The target is an XdhC family protein from unclassified Acidobacteriota, or possibly one domain of it: MPDLIDRELERCRRDGEAVALARIREGPRAGARLLVWPGGQALGDLGEPRLNQRVALYAEGLLVRGGTERKLFEVPGGEIAVETAVYRPEDAAGSARRDAPEDAAEAG

The starting binder is a nanobody, numbered sequentially along its chain: QVQLVETGGGLVQAGGSLRLSCAASGNTYSILLMGWYRQAPGKQRELVAAIFRGGNTIYADSVQGRFTISRDNAKNAVYLQMNSLTPEDTAVYFCNADVYRGPDDLDIYDYWGQGTQVTVSS

This is the structural model for those sequences.
Amino acid sequence: MPDLIDRELERCRRDGEAVALARIREGPRAGARLLVWPGGQALGDLGEPRLNQRVALYAEGLLVRGGTERKLFEVPGGEIAVETAVYRPEDAAGSARRDAPEDAAEAG
Amino acid sequence: QVQLVETGGGLVQAGGSLRLSCAASGNTYSILLMGWYRQAPGKQRELVAAIFRGGNTIYADSVQGRFTISRDNAKNAVYLQMNSLTPEDTAVYFCNADVYRGPDDLDIYDYWGQGTQVTVSS
């Protein structure tokens, strides 16, 4: 089955569009993912509607800060660790080309 | 509406101790999980310790046995006692809380403080 989140990630990367990917690495919901855009639109399911909304709101904040974070979310019966990574042009500037030649465009 | 304010950071010699404090102010119904995260230059922000409303705790392996998290639910505050500090503990430390802003489950929000610098010199 094609993975819609993987396709959307590739499209966002190709189009230079900022997006955050949240995923659960451990526990009964390991492998669940949620893709979050600036403005709060989301795609995917972490396995609980209340968790999706909470993680989406958190991810909007991370979209501003950039980077990757692992955060614990308290839920009935315990906690869920969610790893969220931001893909955006500013984060890519430190690692790779994103179509910003003036990053190191020293006019020498 | 809700603000988390960290205090207690500073410069300390290796082997020393610091105590961080974080208090939540503003419109809160209750505060669930509270915790401390840290970010060193060039690194990702990582969990240091977390404490549930009921008192259960979680620690990163790198701080287990040296750091102690505690909370005061009446003051909406969380504390991090940091002992046996090393230069690898140098980072900005951020307070984080899951805040229940009303009786509806849909009113849980994630808040972060602005961070407090901890610098451990050798």
């Amino acid at each position: 089955m094609p993975d819609l989140i993987d396709r959307e990630l590739e499209r966002c990367r190709r189009d230079g569009e900022a997006v955050a990917l949240a995923r659960i690495r451990e526990g009964p919901r390991a492998g669940a993912r949620l893709l979050v855009w600036p403005g709060g639109q989301a795609l995917g399911d972490l396995g609980e509607p209340r968790l999706n909304q909470r993680v989406a709101l958190y991810a909007e904040g991370l979209l501003v800060r950039g980077g990757t974070e692992r955060k614990l979310f308290e839920v009935p019966g315990g906690e869920i660790a969610v790893e969220t990574a931001v893909y955006r042009p500013e984060d890519a500037a430190g690692s790779a080309r994103r179509d910003a030649p003036e990053d190191a465009a020293e006019a020498g | 509406q809700v603000q988390l304010v960290e205090t207690g950071g500073g410069l300390v010699q290796a082997g020393g101790s610091l105590r961080l404090s974080c208090a939540a102010s503003g419109n809160t119904y209750s505060i669930l999980l509270m915790g401390w995260y840290r970010q060193a230059p060039g690194k990702q922000r990582e969990l240091v310790a977390a404490i549930f409303r009921g008192g259960n705790t979680i620690y990163a392996d790198s701080v287990q046995g040296r750091f102690t998290i505690s909370r005061d639910n009446a003051k909406n505050a969380v504390y991090l006692q940091m002992n046996s500090l090393t230069p690898e503990d140098t980072a900005v430390y951020f307070c984080n809380a899951d805040v229940y802003r009303g009786p509806d489950d849909l009113d849980i929000y994630d808040y972060w403080g602005q961070g407090t610098q901890v610098t451990v010199s050798s």

The site combines a helical face of the target, bearing R50, R54, L57 and Y58, with strands bearing K71, L72, E74 and E79. The binder's CDR3 lies against the helical face, while CDR1, CDR2 and several framework residues meet the strands. All structures and effects here come from computation, and none was measured experimentally.

What does R53H/D98Y do to the starting binder? Its R53 has no steady contact, while its D98 forms salt bridges with target R54 and K71 and hydrogen-bonds to the E74 backbone. The variant ranks lower, with no reliable pose. Removing an acid from between two positive groups is a plausible cause, though H53 may contribute.

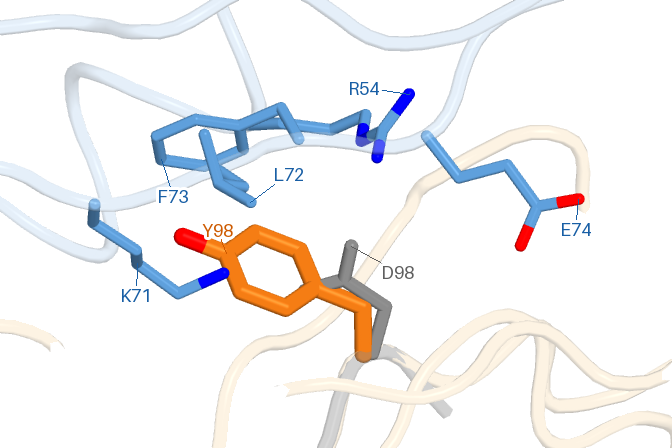
D98Y near target R54, K71 and E74, with the variant laid onto the earlier pose; the old side chain is gray, the new one orange and the target blue. Throughout, dashed lines are the polar contacts of just the one model drawn; the text follows the consensus of the predictions, so the two can differ.

How about L33I/I58R? Binder L33 and I58 both rest on target L72; L33 also makes a backbone hydrogen bond to E74, and I58 touches E79. Predicted affinity rises, and this becomes the parent sequence, the one on which further variants are built. In a shifted pose, I33 adds packing on E74, and R58 keeps L72 while pairing with target E26 and E79. Arginine probably suits this spot because its stem covers a leucine while its tip reaches acids.

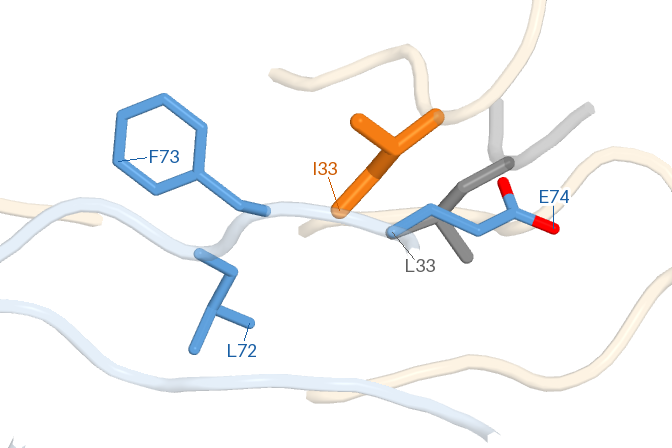
L33I beside target L72, F73 and E74.

Now consider I108D/Y111W, where binder I108 lies against target R54 and Y111 against target A107. Which way does it go? This is a predicted loss. D108 still touches R54 and gains a salt bridge to target R50, but the pose shifts, W111 finds no steady partner, and binder L106 stops packing on R50. The new charge pair apparently cannot repay the lost packing.

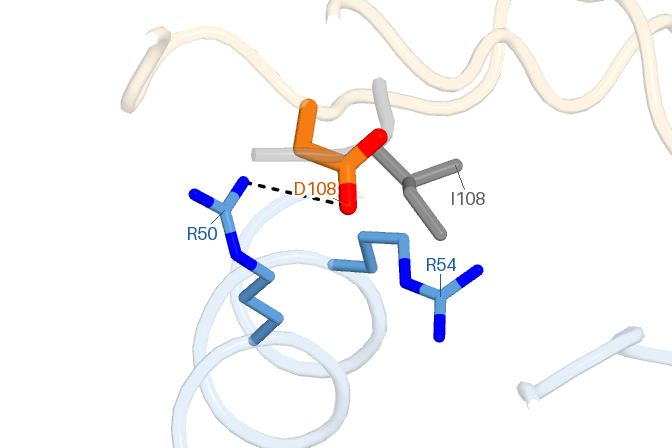
I108D with target R50 and R54, the old binder laid onto the new pose.

What follows from I33A/R58I/Y109L? Binder I33 contacts target L72 and E74, R58 contacts E26, L72 and E79, and Y109 covers L57, A107 and G108. The variant ranks far lower and cannot be placed with confidence. Three contacting side chains shrink at once, which probably removes too much, but the blame cannot be divided.

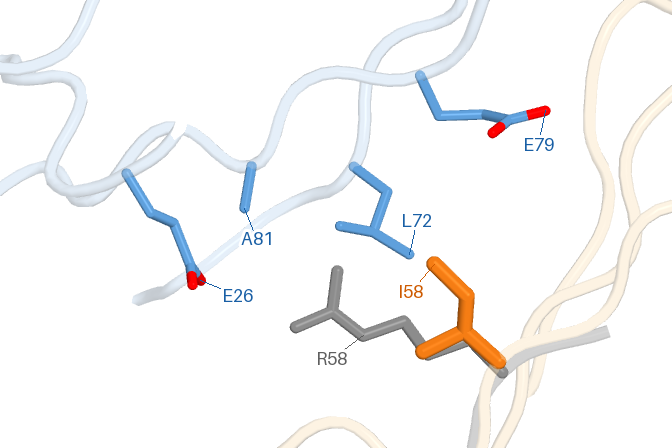
R58I near target E26, L72 and E79.

And if two aromatics come in, as L32Y/I108Y? Binder L32 touches target E74, and I108 touches R54. The pair is predicted to impair binding. Both tyrosines keep those partners, and Y108 adds target L57. However, the pose shifts: binder I33 trades L72 for F73 and loses its backbone bond to E74, and R58 loses E26. The extra bulk may pull the binder off its strand contacts.

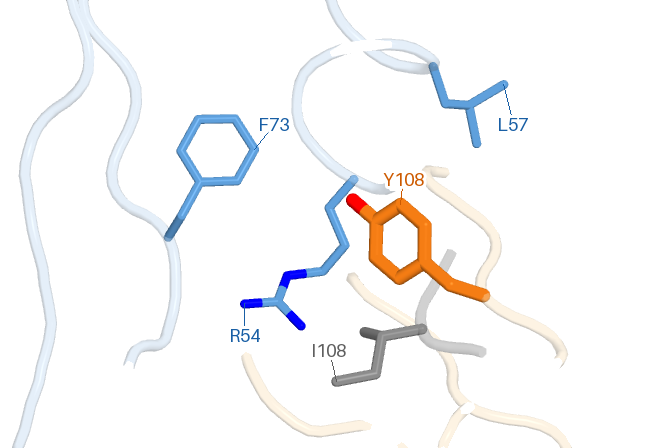
I108Y among target R54, L57 and F73.

What does R58I do alone, given that binder R58 pairs with target E26 and E79 and leans on L72? Predicted affinity falls. I58 touches L72 and E79 but cannot form salt bridges, and binder L106 also loses its packing on target R50. This single substitution supports a real role for the arginine in the modelled interface, most likely through its charge.

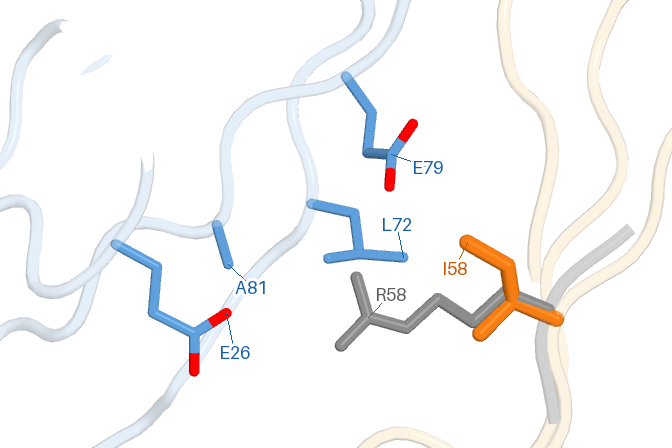
R58I with target E26, L72 and E79.

Suppose two charges are reversed, in R53D/D110K. What happens when binder R53 only grazes target E74 and D110 pairs with K71? The result is a large predicted loss, without a dependable pose. Each new charge would sit near a like charge on the target, so repulsion at either position could be responsible.

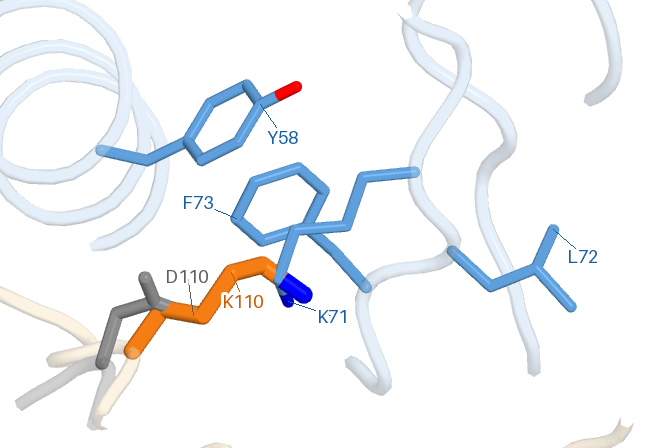
D110K near target Y58 and K71, the variant laid onto the earlier pose.

Where does F52N/D110Y land? Binder F52 lies across target E74 and E79, and D110 has its salt bridge to K71. The variant is predicted to bind much worse, and no convincing complex emerges. Asparagine offers less packing surface than the ring, and tyrosine replaces a small acid with neutral bulk; either could matter.

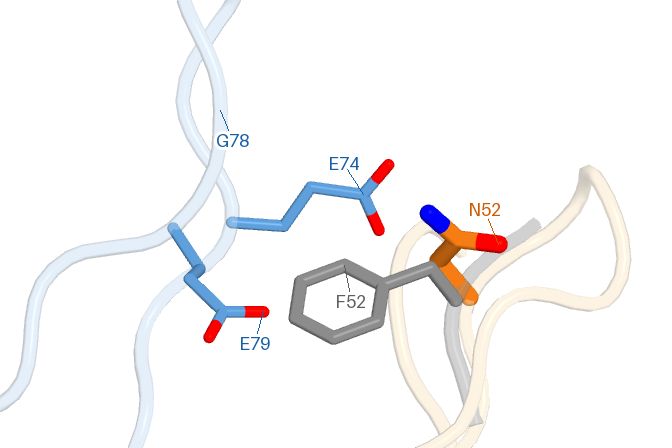
F52N near target E74, G78 and E79, the variant laid onto the earlier pose.

What about two glutamates, L32E/D98E? Binder L32 rests on target E74, and D98 bridges R54 and K71. Predicted affinity falls sharply, and the pose is uncertain. E32 would bring one acid against another, while E98 keeps its charge but may be too long for the bridge.

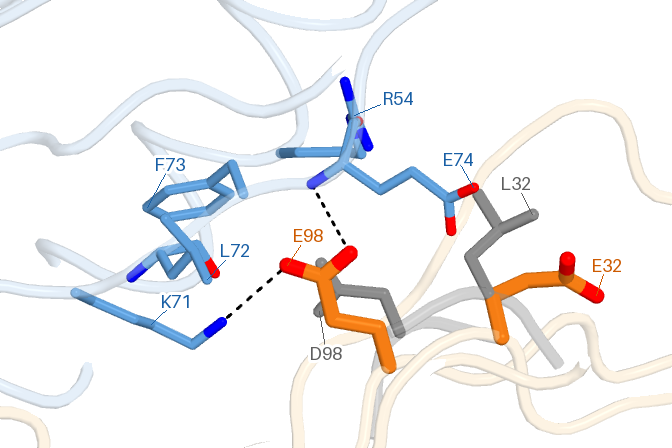
D98E and L32E with target R54, K71 and E74.

How does R53S fare, when binder R53 scarcely reaches target E74? It brings a large predicted gain and joins the parent sequence. With a shift in pose, S53 hydrogen-bonds to E74 through both backbone and side chain, although binder L106 loses a backbone bond to target R50. The short serine probably lets CDR2 settle close enough to make these bonds.

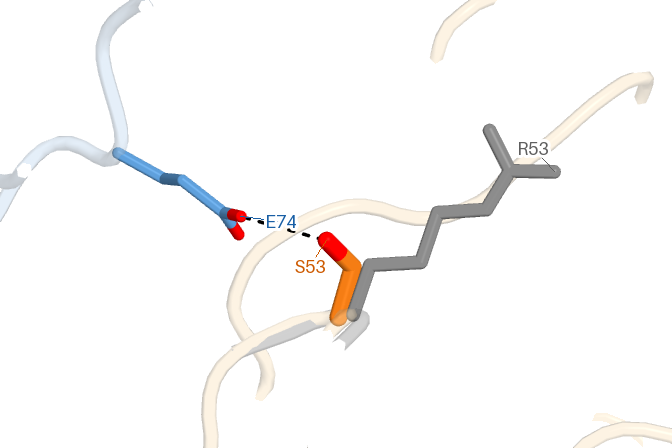
R53S beside target E74.

What does S53Y make of that position, where the binder's serine bonds to target E74? It ranks far lower. The binder adopts a different pose, with Y53 against target D103. Tyrosine also has a hydroxyl, but its ring presumably holds that group too far out to replace serine's.

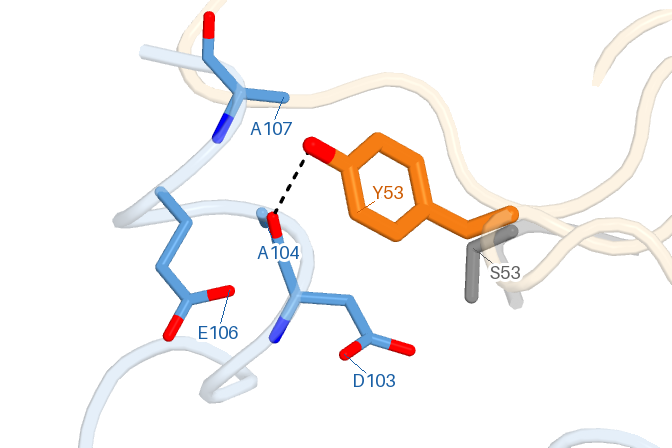
S53Y near target D103, A104, E106 and A107, the old binder laid onto the new pose.

What comes of Y100R/G102S/L106P in CDR3? Binder Y100 and G102 have no steady contacts, and L106 packs against target R50. The variant is predicted to improve binding, and all three substitutions enter the parent sequence. P106 stays on R50, R100 and S102 find no steady partners, and binder N96 and D110 lose contacts with target K71. The contacts do not explain the gain, though proline may stiffen the loop.

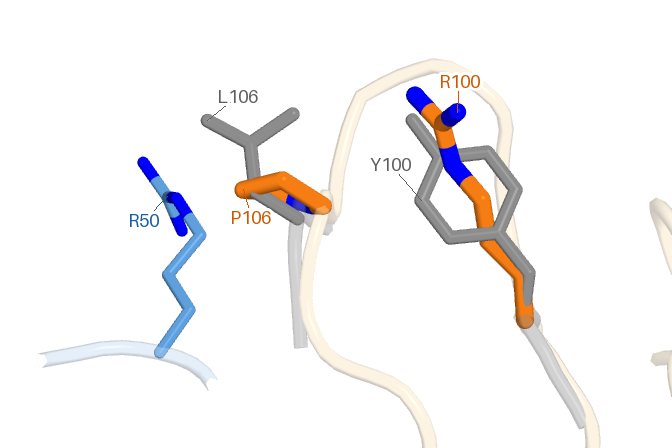
L106P and Y100R, with target R50.

How much does one extra methylene matter in D110E, with binder D110 now resting on target Y58? The variant is predicted to bind far worse. E110 forms salt bridges with target R54 and K71, but in a different pose. The longer acid may reach these partners only at the expense of the overall fit, so more salt bridges need not mean a better design.

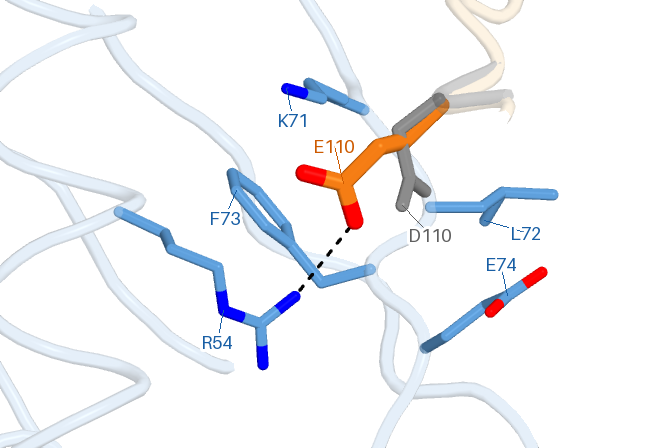
D110E with target R54 and K71, the old binder laid onto the new pose.

What is the effect of F52N/D107T/I108Y? Binder F52 covers target E74 and E79, D107 pairs with R50, and I108 touches R54. A large predicted loss follows, with no trustworthy pose. Threonine cannot keep the salt bridge, and the other two substitutions have each appeared in a losing variant, but none has been tested alone.

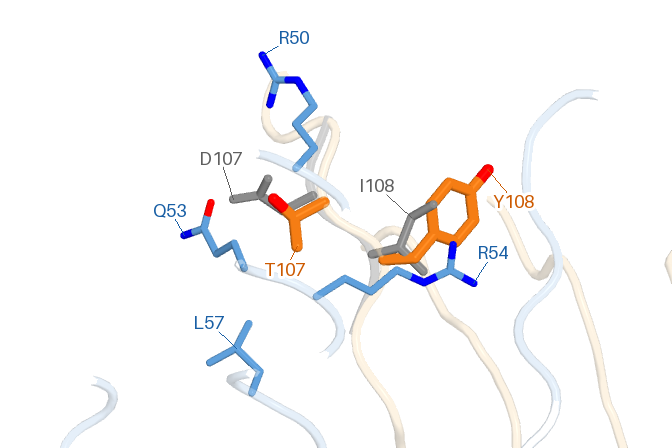
I108Y and D107T near target R50, R54 and L57, the variant laid onto the earlier pose.

Take I33L/P106L/Y109D, where binder I33 contacts target L72 and E74, P106 meets R50, and Y109 covers L57. How does it compare? It ranks far lower. L33 keeps the backbone bond but no longer packs on E74, L106 stays on R50, and D109 has no steady contact. Binder D110 leaves target Y58 for R54, and N96 and D98 gain hydrogen bonds. Uncovering the hydrophobic L57 is a likely cost, though the two reversions may share it.

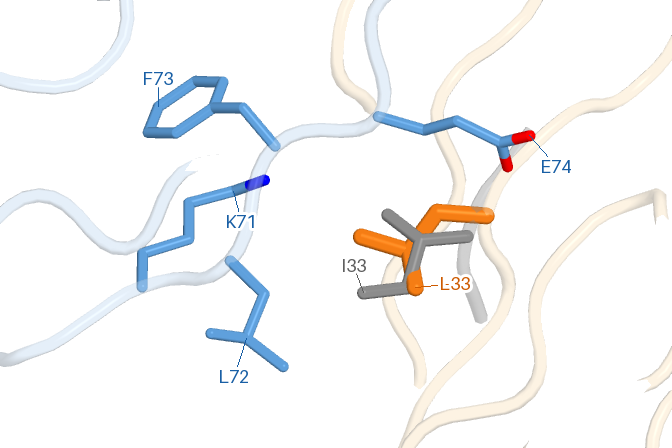
I33L beside target K71, L72, F73 and E74.

And S53T/R58Q/I108Y? Binder S53 bonds to target E74, R58 contacts L72 and pairs with E79, and I108 lies on R54. Predicted affinity falls steeply, leaving no reliable pose. Glutamine gives up the charge that seemed useful at position 58, and threonine's methyl or tyrosine's ring may add crowding.

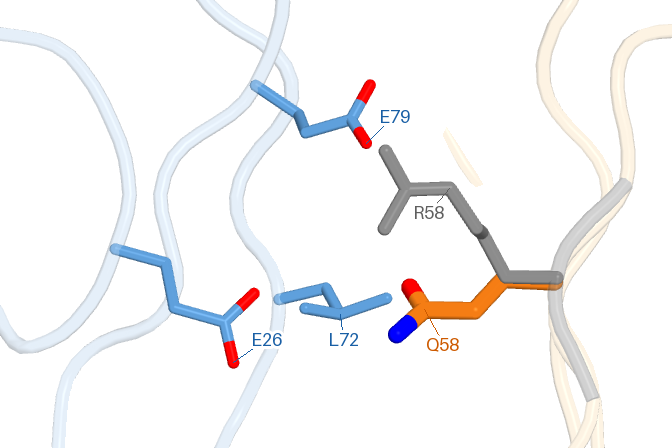
R58Q near target E26, L72 and E79, the variant laid onto the earlier pose.

The best design is therefore L33I/R53S/I58R/Y100R/G102S/L106P, which ranks far higher than the start and has a confidently predicted interface: QVQLVETGGGLVQAGGSLRLSCAASGNTYSILIMGWYRQAPGKQRELVAAIFSGGNTRYADSVQGRFTISRDNAKNAVYLQMNSLTPEDTAVYFCNADVRRSPDDPDIYDYWGQGTQVTVSS

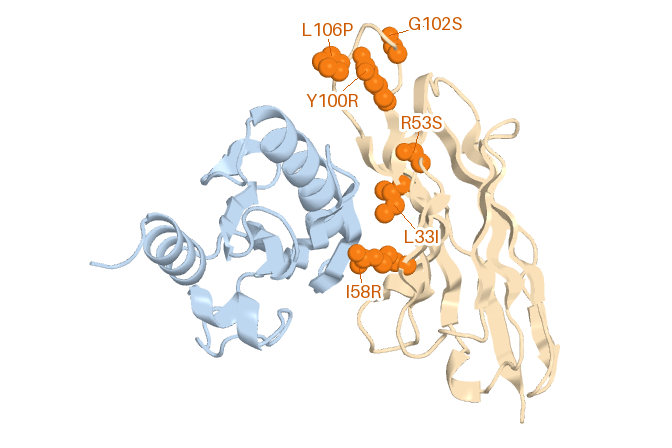
The final complex, with the target pale blue, the binder pale orange and side chains that differ from the start as orange spheres.

So what does this target want? Along its strands, the predictions favor a small hydrogen-bonding serine at binder position 53 for target E74, and an arginine at 58 that covers L72 and pairs with E79. Single substitutions support both. Binder L32, I33 and F52 supply nonpolar packing around E74, while framework Y37 and L47 hold target L72 and W112 meets Y58 and K71.

On the helical face, the predictions favor short acids at binder positions 98 and 107, facing target R54, K71 and R50, and aspartate over glutamate at 110. Between them, binder P106, I108 and Y109 pack on target R50, R54 and L57. Most of these preferences rest on combined substitutions and are less certain. The things to avoid appear to be bulk at binder positions 53 and 108, like charges facing each other, and new salt bridges bought at the cost of packing or pose.